# Designing a nanobody against a mixed helix-and-loop surface

## The site and the starting binder

The target is a methylated-DNA-protein-cysteine methyltransferase related protein from Gammaproteobacteria. Its chosen surface poses a mixed problem: a helix offers acidic and basic side chains beside an exposed tryptophan, while neighboring loops offer greasy patches and open backbone. A binder must pair the charges without leaving them buried alone, and cover the greasy parts too.

Both the structures and the binding outcomes described here are computed, not measured.

Target sequence: MMASQEFTEKTWAVVASVPPGRVMAYGQVAKMAGFAGYARQVGAVLKAMPEETTLPWHRIVNASGGLSFPVGSEAYTRQRERLEREGVIFSANKIPKSLFWQPLF

Starting nanobody: QVQLVESGGGLVQPGGRLRLSCAASGFTFSDYAVQWYRQSPGTERELVAAIYGKGGSTDYGDSVKGRFTISRDNAKTTVYLEMNSLKPEDTATYYCSALRIGSVYWGRGTQVTVSS

Predicted complex (target, then binder):
């Protein structure tokens, strides 16, 4: 019970740290939250957030630099547009490693 | 309506001390995780410290560990950042943020300048 809430709060904290124009992989979010190997559970936390969230979940992507939605889907397009407005550049539908964020803690 | 107001910034000599406050209103404070960030012009923001809601655990950035202490007073709805042994590289605007399910709120920031 306490570990589940701690995981959720630390996940929020790590995601909130990602600045505009940068992205972070699900697995790295889990690792920085202190729960390496919990990438899928990070995805579940982000999926559970309300629609009006101010948490920048759109900046969390696959380790490959791809988004979790199929290319061409409405969800893919919305996430890509938000990222592009923030200065993220896609190459072959993937975000280059140079734009991945590494928090300083 | 959620509001966060930082205070306690100022000009201090190297080796000095400051205490920043983040006063919160408009929510049940004990449910929120609170973070301090800092940012200097031309740099990306840096996570300085975090204090979590239940359990009260804390995290610190490597550059401040051992020198800064984050704490919270839920009765006063305030989070503190005690800053000791300040260095010129600690010069930045310091922001607090509050995290609750799906939401991040930010204060306007308070300036800390460490000048020899």
């Amino acid at each position: 019970m306490m570990a589940s809430q701690e995981f959720t709060e630390k996940t929020w904290a790590v995601v909130a740290s990602v600045p505009p124009g940068r992205v972070m992989a699900y697995g790295q979010v889990a690792k920085m939250a202190g729960f390496a190997g919990y990438a899928r559970q990070v995805g579940a936390v982000l999926k559970a957030m309300p629609e009006e969230t101010t948490l920048p979940w759109h900046r969390i992507v696959n380790a490959s630099g791809g988004l979790s939605f199929p290319v061409g889907s409405e969800a893919y397009t919305r996430q890509r547009e938000r990222l592009e407005r923030e200065g993220v550049i896609f190459s072959a539908n993937k975000i280059p490693k140079s734009l991945f964020w590494q928090p300083l803690f | 309506q959620v509001q966060l107001v930082e205070s306690g910034g100022g000009l201090v000599q190297p080796g000095g001390r400051l205490r920043l406050s983040c006063a919160a209103s408009g929510f049940t404070f004990s449910d929120y995780a609170v973070q301090w960030y800092r940012q200097s012009p031309g740099t990306e923001r840096e996570l300085v410290a975090a204090i979590y809601g239940k359990g009260g655990s804390t995290d610190y950035g490597d550059s401040v560990k051992g020198r800064f202490t984050i704490s919270r007073d839920n009765a006063k709805t305030t989070v503190y950042l005690e800053m000791n042994s300040l260095k010129p590289e600690d010069t930045a605007t310091y922001y607090c943020s509050a995290l609750r399910i799906g939401s991040v709120y930010w204060g306007r920031g308070t300036q800390v300048t460490v000048s020899s």

Numbering runs sequentially along each chain. In the starting model, the binder's framework pairs Glu44 with the target's Arg22 and sets Leu47 against its Phe105. In CDR2, Tyr52 lies over the target's Glu9 and Lys10, and Asp59 forms a salt bridge with Lys10. CDR3 covers the target's Trp12 and hydrogen-bonds to its Thr53 and Thr54.

## CDR2 and CDR3 across the helix and loop

The first candidate combines Gly53 to Arg in CDR2 with Ile101 to Pro and Val104 to Leu in CDR3. The predicted effect of this trio on binding is positive. Gly53 offers only a backbone hydrogen bond to the target's Glu9; Arg53 replaces it with a salt bridge and side-chain contact. Pro101 still covers Trp12, and Leu104 keeps Ala16 and the Thr54 hydrogen bond but gives up Leu55. The new charge pairing plausibly helps, though the three effects are not separated. All three substitutions enter the current lead.

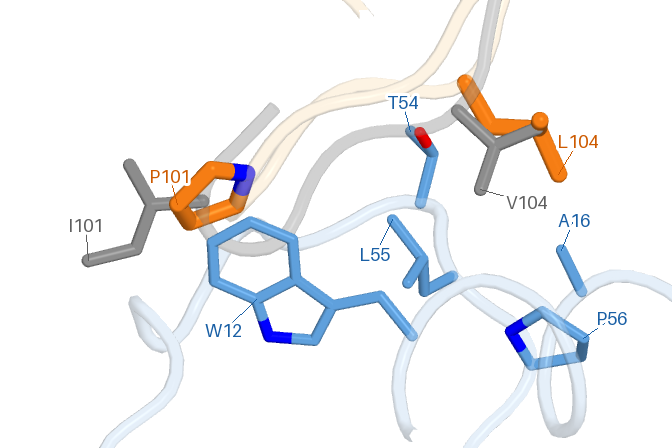
Close-up of Val104 to Leu and Ile101 to Pro, old side chains gray and new ones orange, with target residues Trp12, Ala16, Thr54, Leu55 and Pro56 in blue. The close-ups each come from a single predicted structure, whose polar contacts are dashed; the text goes by what most predictions agree on, which may be fewer bonds.

The next candidate carries Gln35 to Ile in CDR1, Arg53 to Lys in CDR2 and Gly102 to Tyr in CDR3. Incorporating them is predicted to reduce affinity, and the lead stands. Gln35 hydrogen-bonds to the backbone of the target's Ala13, Arg53 pairs with Glu9, and Gly102 sits lightly beside the Pro50 to Thr54 loop. The model gives no reliable placement for the replacements. Isoleucine's lack of a polar group to replace glutamine's may contribute.

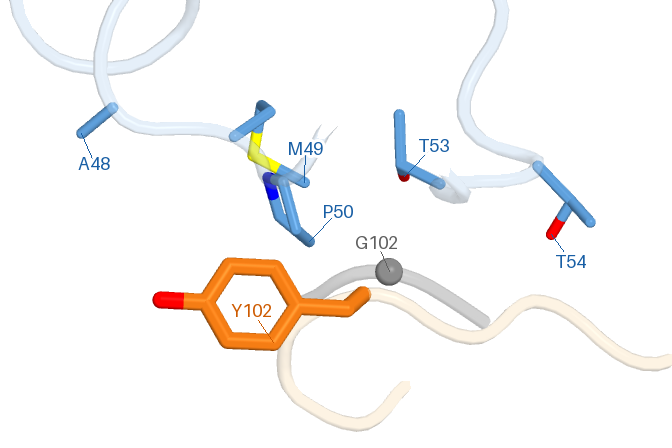
Close-up of Gly102 to Tyr, with target residues Ala48, Met49, Pro50, Thr53 and Thr54.

Another candidate joins Arg53 to Leu with Arg100 to Gly and Leu104 to Trp in CDR3. For this binder, the combination is predicted to hinder binding badly, so it is dropped. In the lead, Arg53 pairs with the target's Glu9, Arg100 only grazes Trp12 and Leu55, and Leu104 rests on Ala16. The new contacts cannot be read with confidence, but leucine at 53 has no charge to offer Glu9, a likely part of the loss.

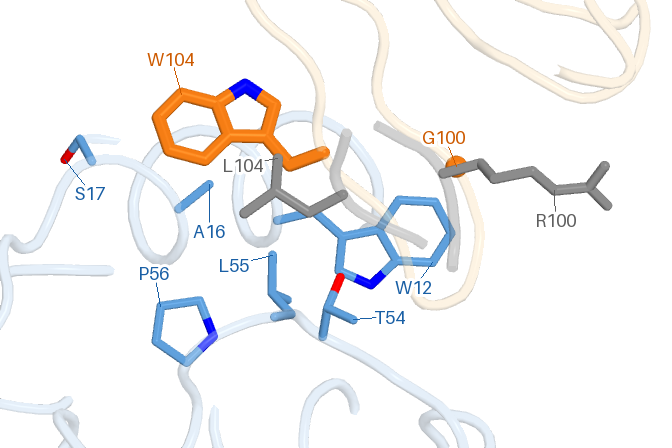
Close-up of Leu104 to Trp and Arg100 to Gly, with target residues Trp12, Ala16, Ser17, Thr54, Leu55 and Pro56.

## Tyr52, Asp59 and the charged helix face

Here Tyr52 to Val and Asp59 to Gln, both in CDR2, accompany Arg100 to Asp in CDR3. Per the model, binding relative to the current lead moves sharply downward, and none is kept. Tyr52 spans the target's Glu9, Lys10 and Ala13, while Asp59 pairs with Lys10 and touches Phe105. The variant's own contacts are unresolved. Neutral glutamine cannot replace aspartate's charge, which may explain some of the drop.

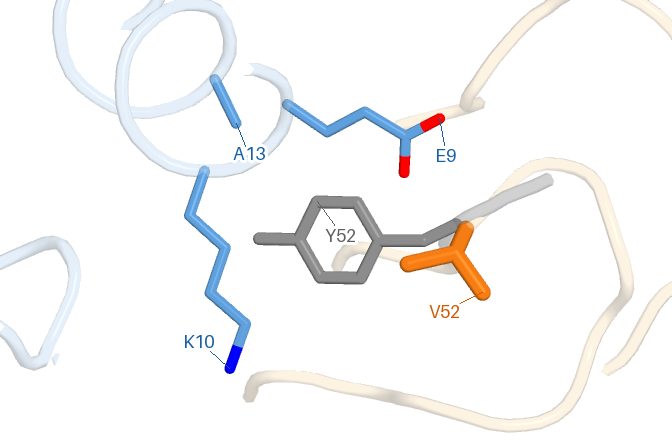
Close-up of Tyr52 to Val, the variant laid onto the earlier design's pose, with target residues Glu9, Lys10 and Ala13.

The following candidate pairs Tyr52 to Met with Pro101 to Lys. The predicted effect on binding is strongly negative, and the lead is unchanged. Tyr52 covers the same three helix residues, and Pro101 lies against the target's Trp12. Neither replacement has a dependable modeled position. Lysine may be a poor exchange because it brings a charge to a spot where proline makes nonpolar contact.

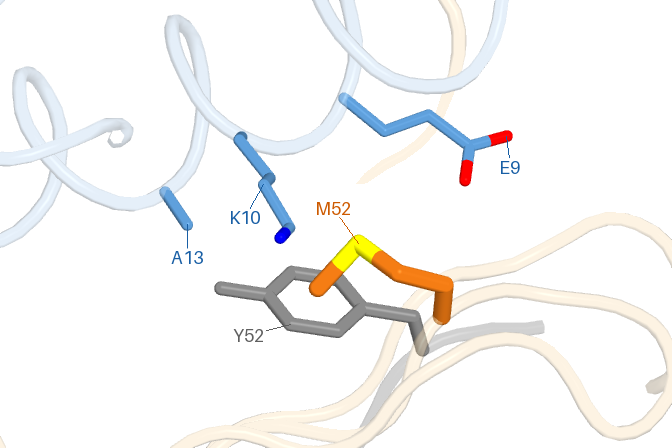
Close-up of Tyr52 to Met, with target residues Glu9, Lys10 and Ala13.

## CDR3 between Trp12 and Leu55

This candidate makes two CDR3 substitutions, Leu99 to Val and Arg100 to Asp. Incorporating them is predicted to boost affinity, and both join the current lead. Leu99 touches only the target's Trp12, whereas Val99 reaches Trp12, Ala16 and Leu55. Residue 100 stays at the margin of Trp12 and Leu55 either way. Some contacts from Glu44 and Tyr52 disappear, so the broader nonpolar contact at 99 is a plausible reason, not an isolated one.

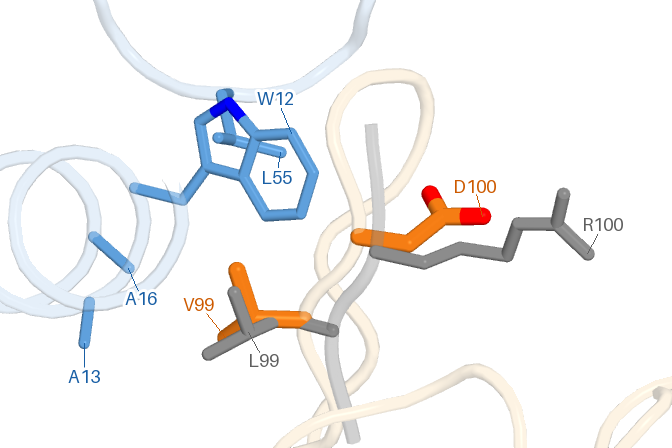
Close-up of Leu99 to Val and Arg100 to Asp, with target residues Trp12, Ala13, Ala16 and Leu55.

## Gln35 and Gly102

Now Gln35 to Phe, Arg53 to Ser and Gly102 to Arg are combined. For this binder, they are predicted to hinder binding, and the lead stays. Phe35 still touches the target's Ala13 but loses the hydrogen bond to its backbone. Ser53 keeps hydrogen bonds to Glu9 without the salt bridge or the contact with Trp12. Arg102 gains Pro50 and Thr53. Those gains apparently do not repay the lost polar and charged pairing.

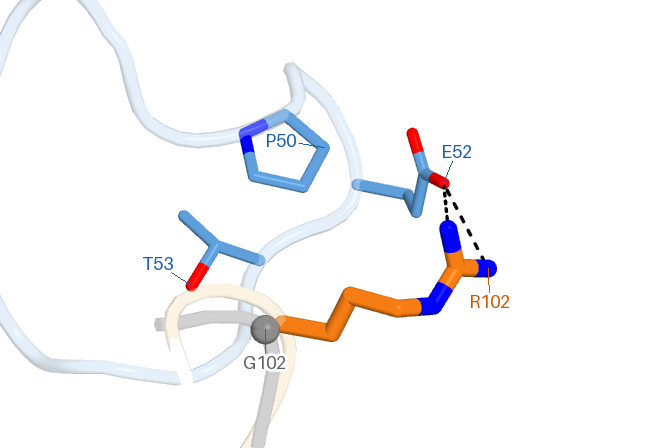
Close-up of Gly102 to Arg, with target residues Pro50, Glu52 and Thr53.

A related candidate keeps Gln35 to Phe and Gly102 to Arg but adds Asp59 to Glu. Per the model, binding relative to the lead moves far downward, so nothing is adopted. Glu59 retains the salt bridge with the target's Lys10 but loses Phe105, and Arg102 only preserves the Thr54 backbone bond. Phe35 again lacks the hydrogen bond to Ala13's backbone, a possible contributor. Lost charge at 59 cannot be the explanation.

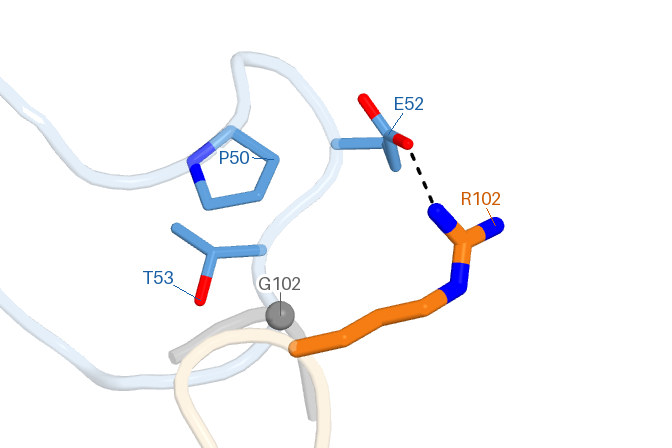
Close-up of Gly102 to Arg in the candidate with Asp59 to Glu, with target residues Pro50, Glu52 and Thr53.

Asp100 to Val now accompanies Gly102 to Arg. The predicted effect on binding is strongly negative, and the lead remains. Asp100 lies at the edge of the target's Trp12 and Leu55, and Gly102 bonds backbone to backbone with Thr54. The variant's arrangement is too uncertain to interpret, although arginine's bulk in place of glycine could be a burden.

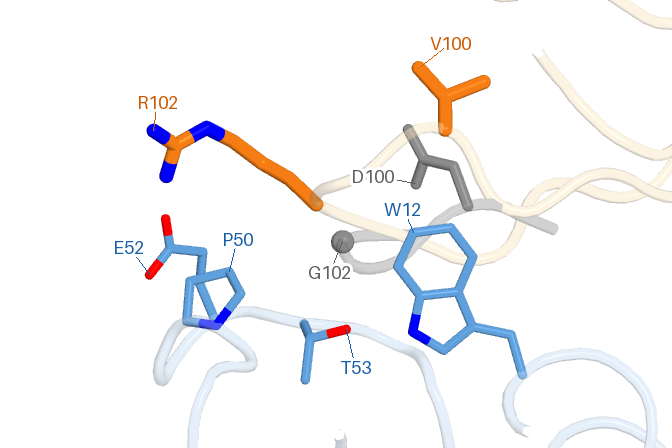
Close-up of Gly102 to Arg and Asp100 to Val, with target residues Trp12, Pro50, Glu52 and Thr53.

## The CDR3 tip and the CDR1 edge

Lys54 to Asp in CDR2 is combined with Gly102 to Ala and Ser103 to Asn in CDR3. Incorporating the three is predicted to boost affinity, and all are carried forward. Residue 54 has no lasting target contact, and 103 stays peripheral. Ala102 keeps the backbone pairing with the target's Thr54 and adds a backbone hydrogen bond to Thr53. A small side chain seems compatible with this backbone-led contact, but the separate contributions are unknown.

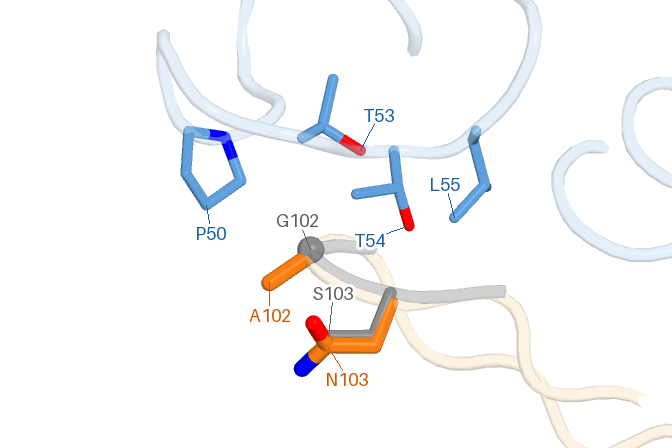
Close-up of Gly102 to Ala and Ser103 to Asn, with target residues Pro50, Thr53, Thr54 and Leu55.

Asp31 to Lys and Ala33 to Val in CDR1 join Ser57 to Thr in CDR2. For this binder, the set is predicted to help binding, and it becomes part of the current lead. Val33 settles against the target's Glu9, which Ala33 only skims. Residue 31 has no stable contact, and 57 remains marginal to Lys10. Valine's larger side chain may improve coverage, without proving that it drives the result.

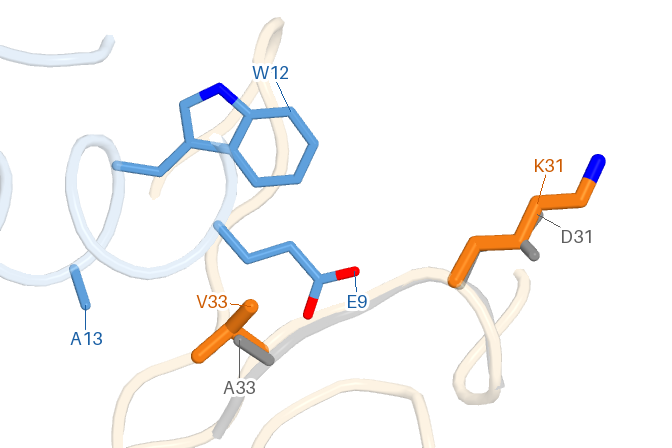
Close-up of Ala33 to Val and Asp31 to Lys, with target residues Glu9, Trp12 and Ala13.

## Lys10, Trp12 and the Leu104 pocket

Tyr52 to Ile, Asp59 to Pro and Pro101 to Thr form this candidate. Per the model, binding relative to the lead moves downward, and the set is rejected. Ile52 trades the target's Ala13 for Glu6, while Pro59 moves to Ala33 and Gly34. Thr101 retains Trp12 and Thr53 but swaps Met49 for Pro50. Proline cannot pair with Lys10's charge, a reasonable partial explanation; framework contacts also rearrange.

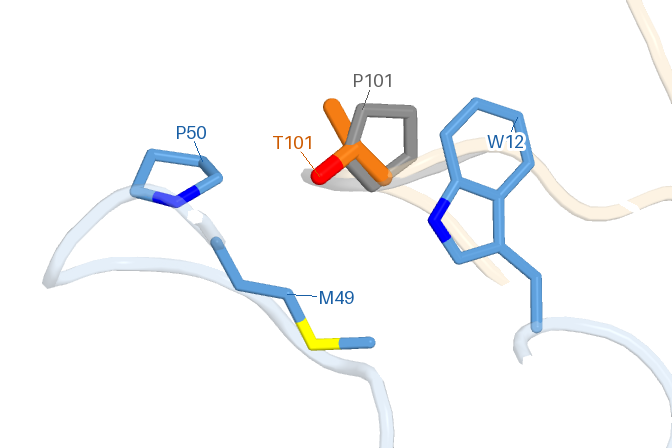
Close-up of Pro101 to Thr, with target residues Trp12, Met49 and Pro50.

Asp59 to Ser is tested with Leu104 to Phe. The predicted effect on binding is negative, and the lead holds. Ser59 touches the target's Phe105 but loses the salt bridge with Lys10. Phe104 keeps Ala16 and the Thr54 hydrogen bond while adding Leu55. The missing charge pair may outweigh that extra nonpolar contact.

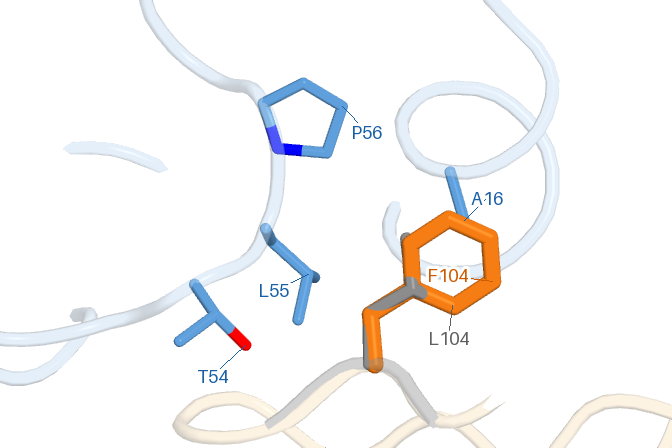
Close-up of Leu104 to Phe, with target residues Ala16, Thr54, Leu55 and Pro56.

## The Thr53–Thr54 loop and its surroundings

Arg53 to Thr, Ala102 to Pro and Asn103 to Tyr come together here. Incorporating them is predicted to reduce affinity greatly, and they are not retained. The whole binder shifts: Thr53 now only brushes the target's Trp101, Pro102 lies near Lys10, Met32 and Ala33, and Tyr103 finds no stable partner. The lead's Glu9 salt bridge and Thr53–Thr54 hydrogen bonds vanish. Threonine's lack of charge is one likely contributor.

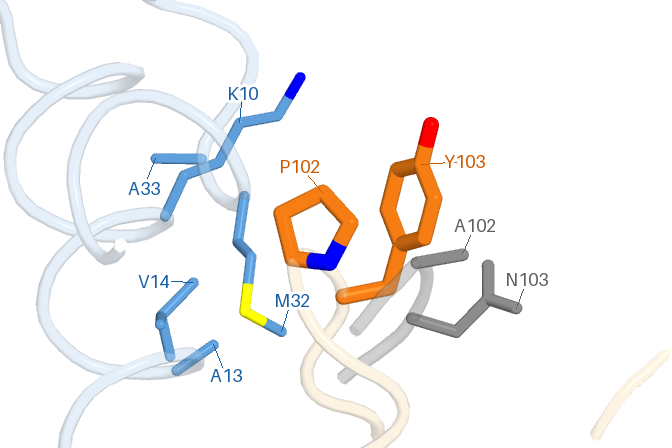
Close-up of Ala102 to Pro and Asn103 to Tyr, the old binder laid onto the new pose, with target residues Lys10, Ala13, Val14, Met32 and Ala33.

Next come Tyr52 to Trp, Asp59 to Arg and Ala102 to Leu. For this binder, the trio is predicted to hinder binding severely, leaving the lead intact. Trp52 gains a hydrogen bond to the backbone of the target's Glu9 but loses Ala13. Arg59 contacts Met32 and Phe105 instead of pairing with Lys10. Leu102 preserves the loop bonds and adds Glu52. Arginine's like charge near Lys10 is a plausible liability.

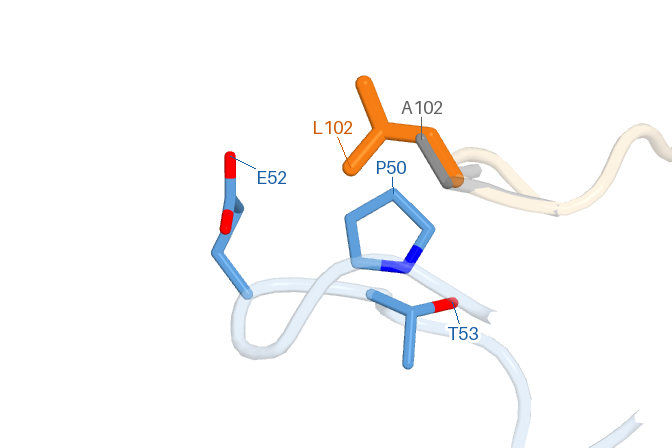
Close-up of Ala102 to Leu, with target residues Pro50, Glu52 and Thr53.

Thr57 to Gln in CDR2 accompanies Asp100 to Phe and Ala102 to Leu in CDR3. Per the model, binding relative to the lead moves downward, so the candidate is set aside. Gln57 gains a hydrogen bond to the target's Glu6, Phe100 covers Trp12, and Leu102 adds Glu52 while keeping the loop bonds. These contacts look richer, and they do not explain the loss.

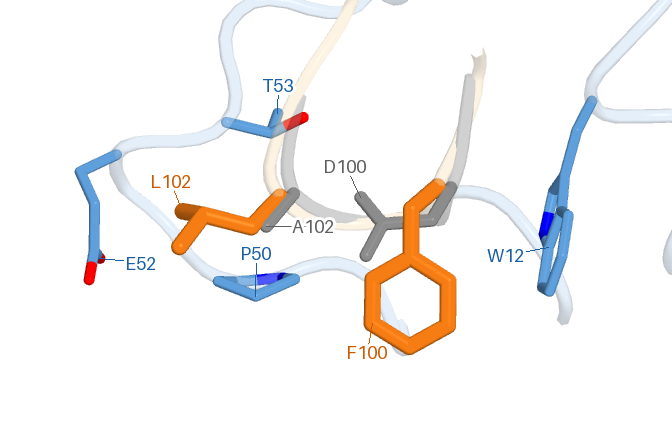
Close-up of Ala102 to Leu and Asp100 to Phe, with target residues Trp12, Pro50, Glu52 and Thr53.

This candidate has Tyr52 to Val, Pro101 to Phe and Ala102 to Asn. The predicted effect on binding is strongly negative, and no substitution advances. Val52 keeps the target's Glu9 but loses Lys10 and Ala13. Phe101 exchanges Met49 for Pro50, while Asn102 adds hydrogen bonds around Thr53 and Thr54. Valine's smaller reach across the helix may cost more than the loop gains return.

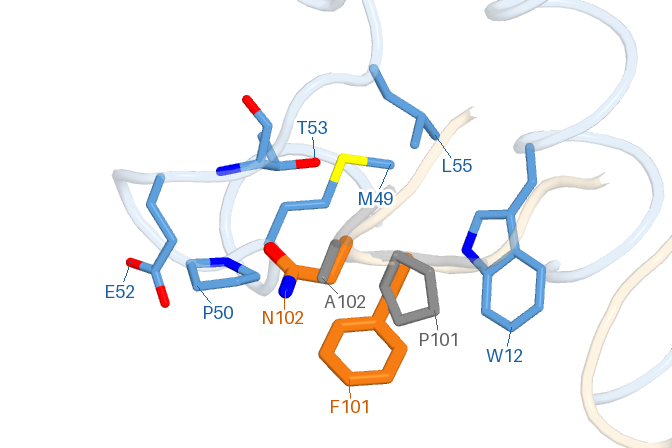
Close-up of Ala102 to Asn and Pro101 to Phe, with target residues Trp12, Met49, Pro50, Glu52, Thr53 and Leu55.

Val34 to Met in CDR1 joins Asp100 to Asn and Asn103 to Pro in CDR3. Incorporating them is predicted to reduce affinity greatly, and the lead is kept. Residue 34 has no steady target contact before or after; Asn100 and Pro103 remain peripheral. Arg45 loses its hydrogen bond to the backbone of the target's Val18, but Tyr37 gains one to Ser17's. These mixed changes do not clearly account for so large a drop.

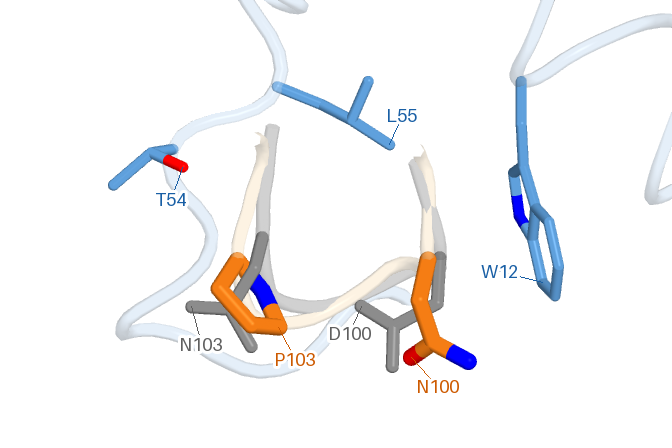
Close-up of Asn103 to Pro and Asp100 to Asn, with target residues Trp12, Thr54 and Leu55.

Arg53 to Ser is combined with Asp100 to Leu and Asn103 to Phe. For this binder, the set is predicted to hinder binding severely, and it is not adopted. Ser53 still hydrogen-bonds to the target's Glu9 but loses the salt bridge and Trp12. Leu100 has no steady contact, while Phe103 reaches Thr54. Arg45 also loses its hydrogen bonds to the backbone of Ala16 and Val18. The missing charge at 53 is a likely contributor.

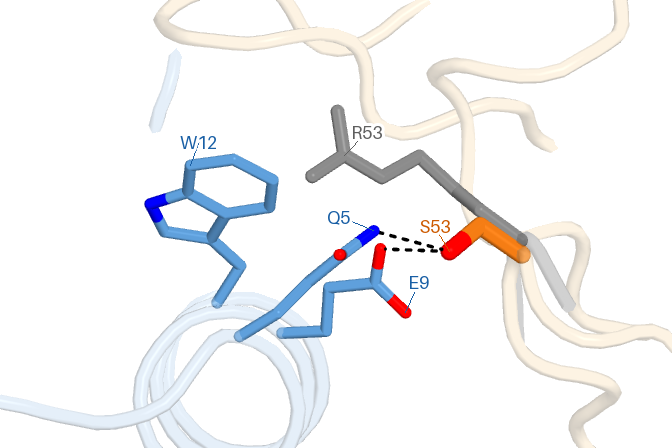
Close-up of Arg53 to Ser, with target residues Gln5, Glu9 and Trp12.

The best design overall is therefore the lead completed by Asp31 to Lys, Ala33 to Val and Ser57 to Thr. It is predicted to bind far better than the starting nanobody, and its modeled interface is confident.

Final nanobody: QVQLVESGGGLVQPGGRLRLSCAASGFTFSKYVVQWYRQSPGTERELVAAIYRDGGTTDYGDSVKGRFTISRDNAKTTVYLEMNSLKPEDTATYYCSAVDPANLYWGRGTQVTVSS

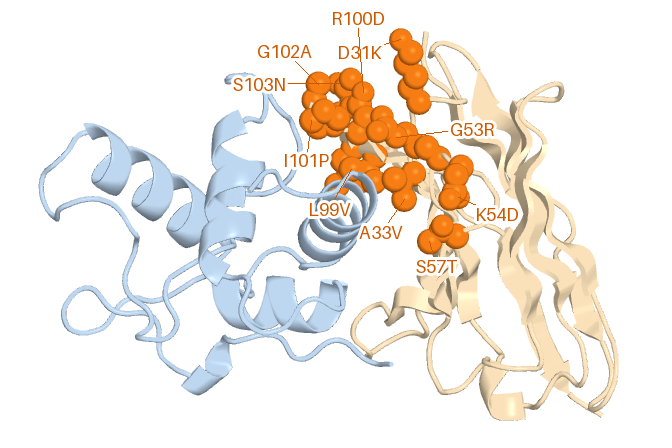
The whole final complex, target pale blue and binder pale orange, with side chains that differ from the start shown as orange spheres.

## What this target wants from a binder

The predictions favor matching the helix's charges: Arg53 for the target's Glu9 and Asp59 for its Lys10. Charge alone may not suffice, since candidates with Lys53 or Glu59 also fall behind, though always alongside other substitutions. Tyr52 is best kept for its reach over Glu9, Lys10 and Ala13; every replacement tried, including Trp, appears in a losing combination. Gln35 is favored for its polar link to Ala13's backbone.

In CDR3, the predictions favor compact nonpolar residues: Val99 by Ala16 and Leu55, Pro101 on Trp12, and Leu104 by Ala16. At 102, Ala suits the backbone bonding to Thr53 and Thr54; larger side chains there bring extra contacts in some models, yet never a predicted gain. Asp100 and Asn103 are sensible defaults despite their slight contacts.

The framework's Glu44, Arg45 and Leu47 support the edge of the interface, but no substitution tests them directly. Avoid losing a charge partner for the sake of more surface contact, and avoid judging a design by contact richness alone. Because most substitutions arrive in groups, these remain preferences to test singly, not settled rules.